Shaping a helical minibinder against a Liberibacter TPR protein

A histidine stands out at this site, a polar ring beside a run of isoleucine and leucine side chains, with proline-rich loops nearby. It belongs to the ancillary SecYEG translocon subunit/cell division coordinator CpoB TPR domain-containing protein of Liberibacter crescens, the target of a 74-residue minibinder. Nothing here has been assayed: the structures and the effects on binding are all model predictions.

Target sequence: MIASWFGYTYWEQNKNDKIGDALIEAIKLSNENKLEKALAAFKDISSKNNKSYDMMSRMYTASTLARMGRIQDSIEKFSEVFNDISFPNVIRDIARLHSSWLFISIEKYPQAIAVLKNLDTPNNPLRYSAREALGLAALKTGDIKTAKETLQKIIKDKNPPSGVVSHAQMMLSNIQASGK

Starting binder: MEELIKEFFKELRKKDIAKIDLFELLEELTKFLEKHGFDSKEEDIDELVQQVIIEYFKEVKKYQEKEKEKEKNQ

Predicted structure:
Amino acid sequence: MIASWFGYTYWEQNKNDKIGDALIEAIKLSNENKLEKALAAFKDISSKNNKSYDMMSRMYTASTLARMGRIQDSIEKFSEVFNDISFPNVIRDIARLHSSWLFISIEKYPQAIAVLKNLDTPNNPLRYSAREALGLAALKTGDIKTAKETLQKIIKDKNPPSGVVSHAQMMLSNIQASGK
Amino acid sequence: MEELIKEFFKELRKKDIAKIDLFELLEELTKFLEKHGFDSKEEDIDELVQQVIIEYFKEVKKYQEKEKEKEKNQ
């Protein structure tokens, strides 16, 4: 009994190692800007019947599609991830944030706001990036009050990322100059 | 970045890393980030996740190599 359980566990670990090697190689292809090869490699990983590797391959597929200019396909793929409640929250939130910038890039500001709505929470590691995207999208829809409030949360916090602070200050200055 | 990853794996090694799959790894990363308040741009967190995955597979391979050497010595 112990030997058969160890053999089963060992076989399962070896299978995961091979899929993990494939994932690392696909990431390398993507980093080398070999987008069509990376896309094919990620899709092949999804065929391996492992949900956690399928989750990551969907994330990287979506990113690859966006880099290829296939924005709507990328948004759809990210939505498969953030709509699956079985996935870790950090991955779902990264997918939401990516989708928000893609919606902004095609001027679909209400849709960007919708996917960002629940990211602005005190302990969410993405809250500053979400506030930046929310502030921009709110400004573009004419909701000046929301834009100001959201951008000010970035500046008033203890240790915000410097790049996000600079962009938030610029947007706030532009709002003030317009008399709004 | 390298320091945050080292801290994460120090906490993770209190659990048996070889018995944690990728899903559990990323759930533990979520808890770690919430606890330690990682406040970075989206781009940085994508890089963090990627590096955590790479380091995880390195750790699993090291464990499996040690187990194979123990079997050979018997």
């Amino acid at each position: 009994m112990i030997a058969s359980w160890f053999g089963y566990t060992y076989w399962e670990q070896n299978k995961n190692d091979k899929i993990g090697d494939a994932l690392i190689e696909a990431i390398k292809l993507s980093n080398e800007n070999k987008l069509e090869k990376a896309l094919a490699a990620f899709k092949d990983i999804s065929s391996k019947n492992n949900k956690s590797y399928d989750m990551m391959s969907r994330m990287y597929t979506a990113s690859t599609l966006a880099r290829m200019g296939r924005i709507q396909d990328s948004i759809e793929k990210f939505s498969e991830v953030f709509n699956d409640i079985s996935f870790p929250n950090v991955i779902r939130d990264i997918a939401r944030l990516h989708s928000s910038w893609l919606f902004i890039s095609i001027e679909k500001y209400p849709q960007a706001i919708a996917v960002l709505k629940n990211l602005d929470t005190p302990n969410n590691p993405l809250r500053y990036s979400a506030r930046e995207a929310l502030g921009l999208a709110a400004l573009k829809t004419g909701d000046i009050k929301t834009a100001k409030e959201t951008l000010q949360k970035i500046i008033k916090d203890k240790n915000p990322p410097s790049g996000v602070v600079s962009h938030a200050q610029m947007m706030l200055s532009n709002i003030q100059a317009s008399g709004k | 970045m390298e320091e945050l990853i080292k801290e994460f794996f120090k906490e993770l090694r209190k659990k048996d890393i070889a018995k944690i799959d990728l899903f559990e790894l990323l759930e533990e990363l979520t808890k770690f980030l919430e606890k330690h308040g990682f406040d970075s741009k989206e781009e940085d967190i994508d890089e963090l996740v990627q590096q955590v995955i790479i380091e995880y597979f390195k750790e699993v391979k090291k464990y499996q190599e040690k187990e194979k050497e123990k079997e050979k010595n018997q």

The binder's helix 2 lies against the target around S52, P88 and P125, while helix 3 runs from target H98 past M56 and I24 to Y10. Every substitution below is in the binder, and each design is made from, and compared with, the running best.

The first design, D46E+K61E, ranks lower than the start. In helix 3, D46 originally hydrogen-bonds to target H98, and K61 forms a salt bridge with target D21. The variant cannot be placed reliably, so its contacts are unknown. A glutamate facing an aspartate could be repelled, but either substitution may be responsible.

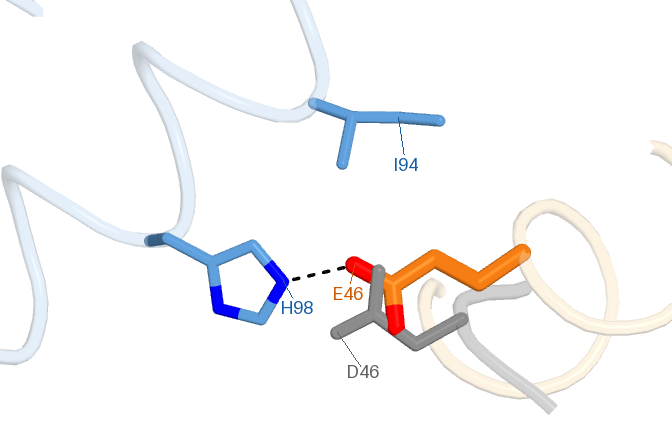
D46E beside target I94 and H98, with the old side chain in gray, the new one in orange and target residues in blue. Only one of the repeated predictions is pictured each time, with dashes for its possible hydrogen bonds; the text goes by what most predictions agree on, which may be fewer bonds.

With S40P+F57N, the predicted effect is strongly positive, and this becomes the running best. Loop residue S40 only grazes target S129, whereas proline rests against target Y128 and V164, and binder F38 gains target L126. In helix 3, F57 lies over target G20, I24 and Y53; asparagine keeps the I24 contact and hydrogen-bonds to target D21. A stiffer loop and a polar partner for the aspartate could both contribute.

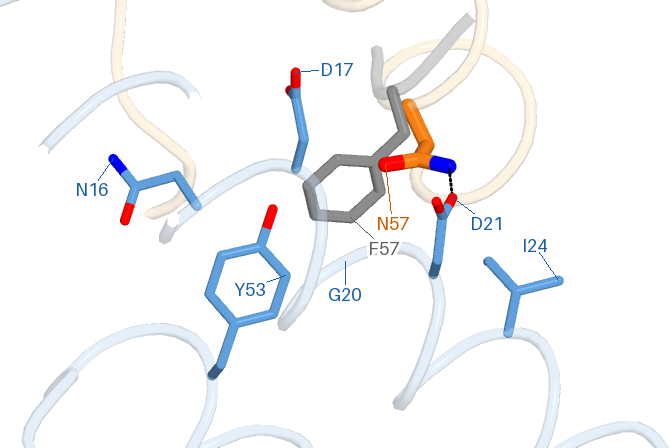
F57N among target D17, G20, D21, I24 and Y53.

K41S+E42L ranks higher and is carried forward. K41 gives up a salt bridge with target E132 and contacts with G163 and V164, and the serine sits against target P161. At the start of helix 3, E42 has no persistent partner, but leucine meets target L97 and H98 while its backbone hydrogen-bonds to target S129. The new nonpolar packing may outweigh the lost ion pair.

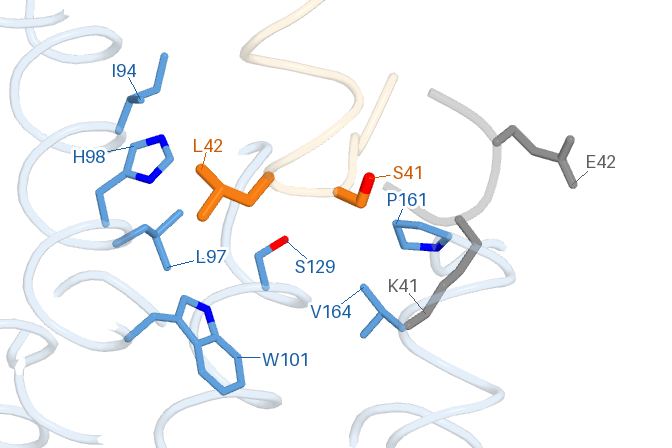
K41S+E42L near target L97, H98, S129 and P161, with the old binder superimposed on the new pose.

L22F+E34D+N57A is expected to hurt. In helix 2, phenylalanine at 22 trades target Y53 for M55 and M56, and the shorter D34 loses target P125. Alanine at 57 cannot keep the hydrogen bond to target D21. The whole binder also shifts, drawing L33 off target P125, so the cost is hard to assign.

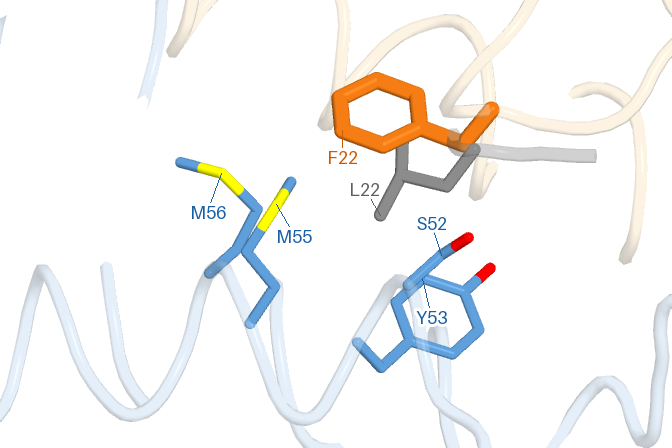
L22F with target S52, Y53, M55 and M56.

D46A+I54R+Q64H, all in helix 3, ranks far lower. Alanine removes the hydrogen bond to target H98, and arginine only skims target I24, where isoleucine had packed. H64 exchanges a hydrogen bond to the backbone of target Q13 for one to D17. The first two look like the likelier costs, though neither is tested alone.

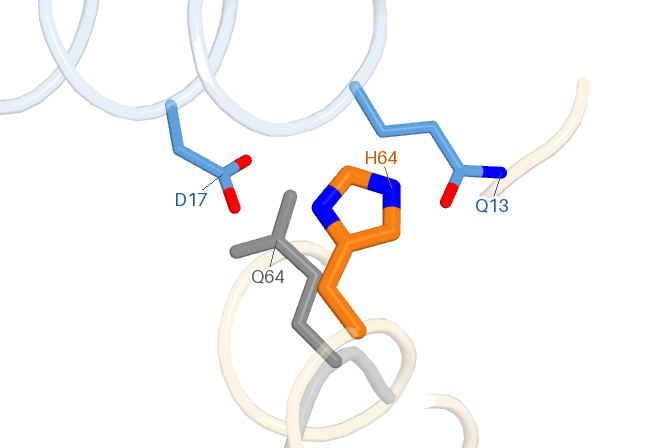
Q64H next to target Q13 and D17.

The predicted effect of D46E+I54L is negative. Glutamate still hydrogen-bonds to target H98 and leucine still meets target I24, so the direct contacts explain little. Between them, however, binder Q50 loses its hydrogen bond to target N31. This stretch of helix 3 may be sensitive to side-chain length and branching even when the chemistry is conserved.

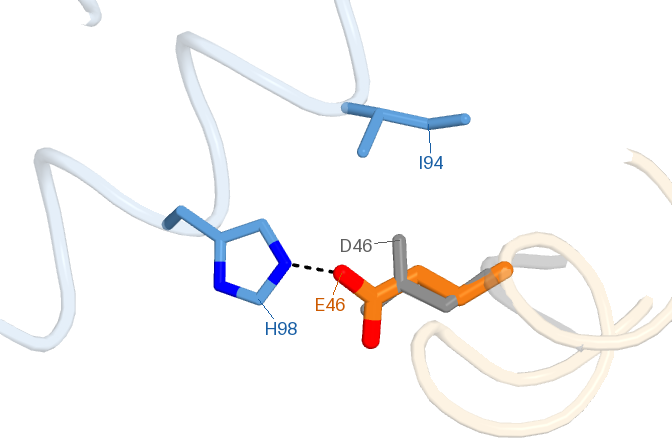
D46E alongside target I94 and H98.

L33F+V60L ranks about level with the running best and is not kept. The ring at 33 in helix 2 lies against target P125, as leucine does. In helix 3, position 60 goes from no lasting contact to a glancing one with target Y53. Neither larger side chain seems to find much new surface.

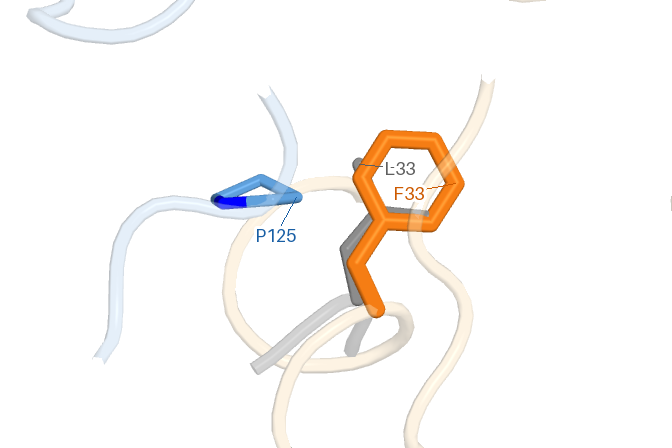
L33F beside target P125.

L33W+V49F ranks lower. Tryptophan stays on target P125, and phenylalanine at 49 in helix 3 adds target I94 to the valine's contact with I91. Yet binder L26 loses target P88, and binder D39 and P40 come away from target P125. The added bulk may prop neighbouring parts of the interface apart.

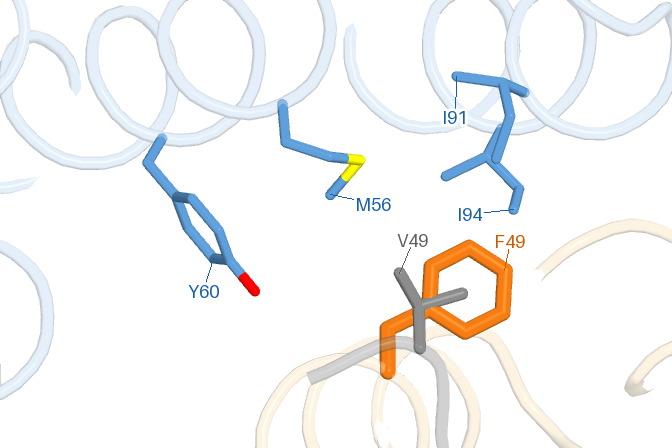
V49F among target M56, Y60, I91 and I94.

For E27W+Q64M the predicted effect is neutral, and the running best stands. Tryptophan in helix 2 spreads from target P88 onto F87 and N89. Methionine lies along target Y10, Q13, N14 and D17 but gives up the glutamine's hydrogen bond to the Q13 backbone. Broader contact does not by itself improve the ranking.

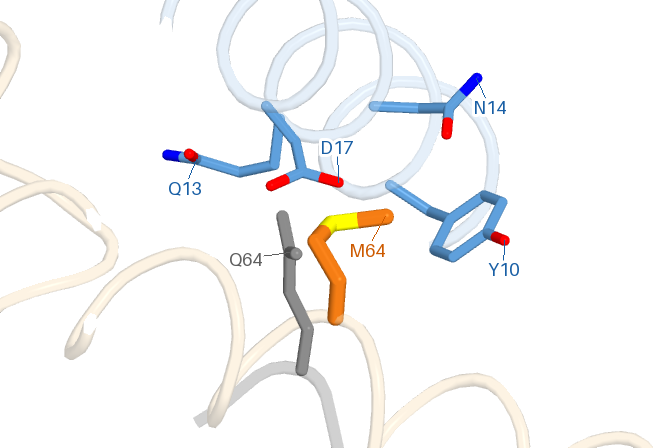
Q64M with target Y10, Q13, N14 and D17.

L22Q+D39N leaves the ranking essentially unchanged and is set aside. Q22 keeps target Y53 but loses S52. In the loop, D39's salt bridge with target R127 becomes a hydrogen bond, and the amide adds another to the backbone of target N159. With binder N57 also losing its bond to target D21, gains and losses may cancel.

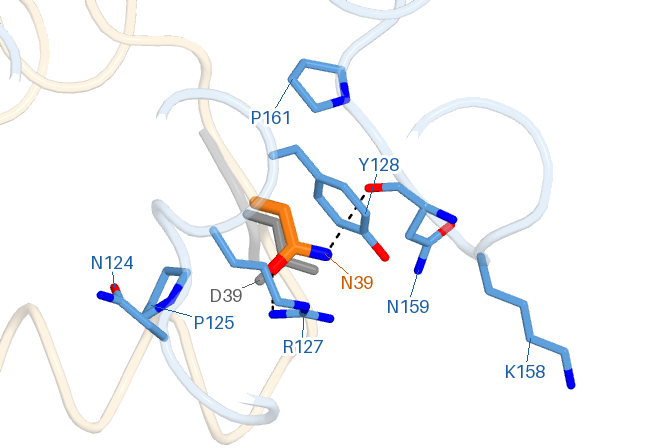
D39N near target P125, R127, Y128 and N159.

D46Y+I53A+I54P is expected to hurt badly. The original residues engage target H98, M56 and I24 respectively, and the variant has no dependable pose to compare. On chemical grounds, tyrosine may crowd the histidine, alanine removes hydrophobic surface, and proline probably distorts helix 3 because it cannot donate a backbone hydrogen bond.

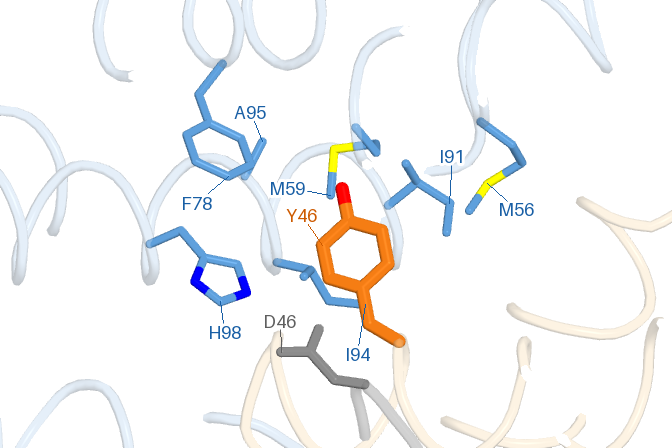
D46Y near target I91, I94 and H98, with the variant superimposed on the earlier design's pose.

E34H+S41L ranks far lower. Position 34 moves from target P125 to N123, while leucine at 41 keeps target P161 and adds V164. These modest changes in contact do not account for so large a drop.

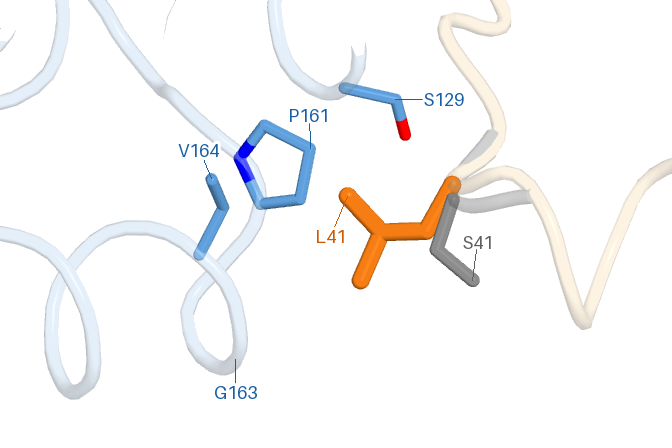
S41L with target S129, P161, G163 and V164.

L22F+L33A has a strongly negative predicted effect. F22 retains target S52 and Y53 and adds M56, but alanine no longer reaches target P125. Binder E34 and P40 lose that proline too, and binder S41 leaves target P161. This suggests that L33 helps seat the adjoining loop, although F22 may share the blame.

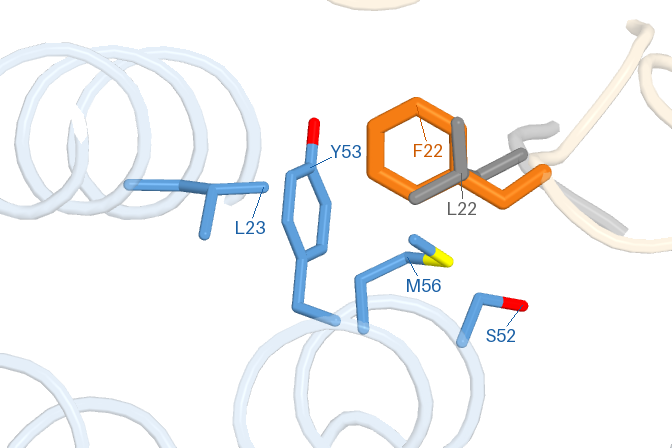
L22F among target L23, S52, Y53 and M56.

F38Y+K61M is expected to make little difference and is not retained. Either ring at loop position 38 merely brushes target P125. Methionine at 61 replaces the salt bridge to target D21 with packing against D17, so that ion pair appears dispensable here.

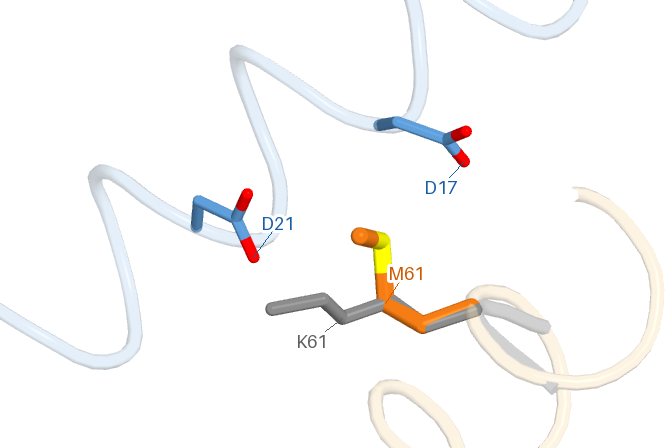
K61M beside target D17 and D21.

F23I+T30D+D39T is expected to help and becomes the running best. In helix 2, isoleucine keeps the phenylalanine's contacts with target K51, S52, M55, F87 and P88, and its backbone now hydrogen-bonds to S52. T30 hardly reaches target V90, whereas aspartate lies against it and hydrogen-bonds to its backbone. T39 stays on target P125 and Y128, swapping the R127 salt bridge for a hydrogen bond to the backbone of target N159. Bonds involving main chain may fix the binder's position more precisely, but the credit belongs to the set.

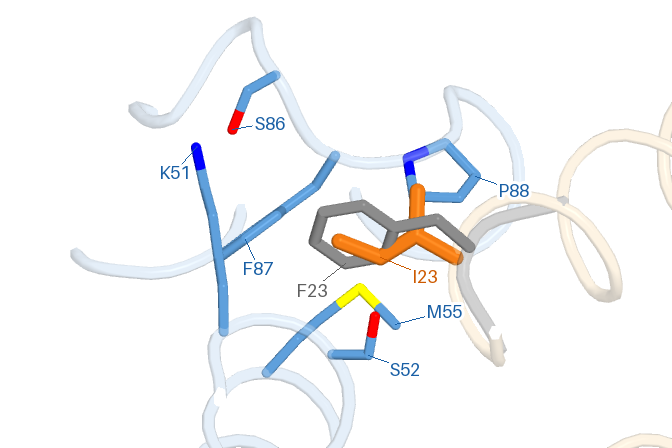
F23I with target K51, S52, M55, F87 and P88.

E27N+Q50E ranks about the same and is not adopted. N27 still touches target P88, and E50 in helix 3 preserves the glutamine's packing on target I27 and hydrogen bond to N31. Charge seems to matter little at these positions.

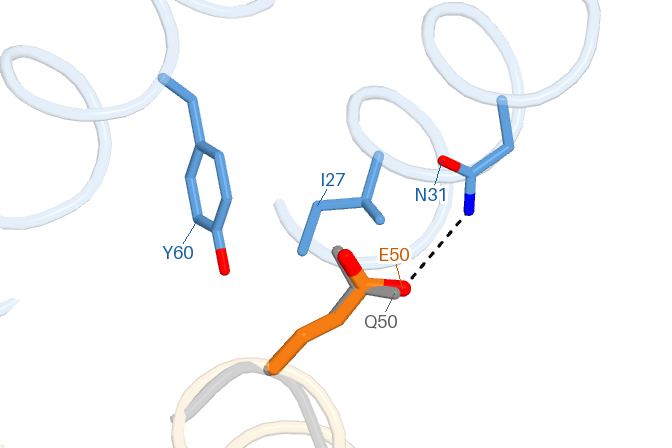
Q50E near target I27, N31 and Y60.

The best design overall carries F23I+T30D+D39T+S40P+K41S+E42L+F57N. It ranks far higher than the start, and its interface is predicted with confidence.

Final binder: MEELIKEFFKELRKKDIAKIDLIELLEELDKFLEKHGFTPSLEDIDELVQQVIIEYNKEVKKYQEKEKEKEKNQ

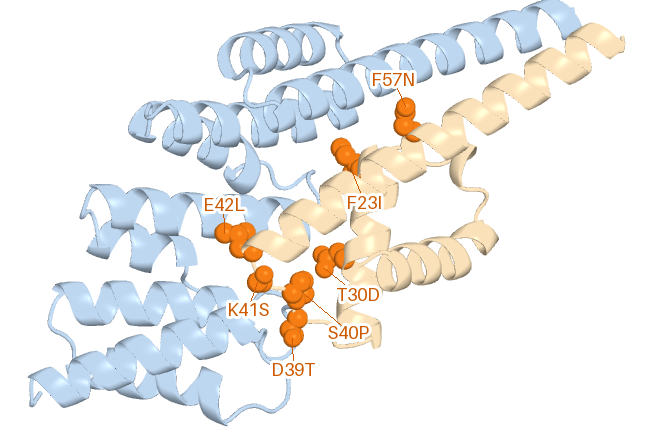
The final complex, with the target in pale blue, the binder in pale orange and side chains that differ from the start as orange spheres.

Because the substitutions come in groups, preferences at single positions are inferences. The predictions favor a binder face of medium-sized aliphatic side chains. On helix 2, L22, I23 and L26 cover the target around S52, M56 and P88, and L33 reaches target P125, where phenylalanine is also tolerated. On helix 3, L42 meets target L97 and H98, followed by I45, V49, I53 and I54 on target I94, I91, M56 and I24.

Around that face, they favor short polar residues with defined partners: binder D30 for the backbone of target V90, D46 for target H98 and N57 for target D21, with a compact T39, P40 and S41 loop between the helices. Binder positions 27, 50, 61 and 64 allow some variation, and the salt bridges from 39, 41 and 61 appear replaceable. The predictions argue against replacing binder D46, I54 or E34, and against phenylalanine at 22 or 49, leucine at 41, and alanine or tryptophan at 33, since every design with one of these changes ranks lower.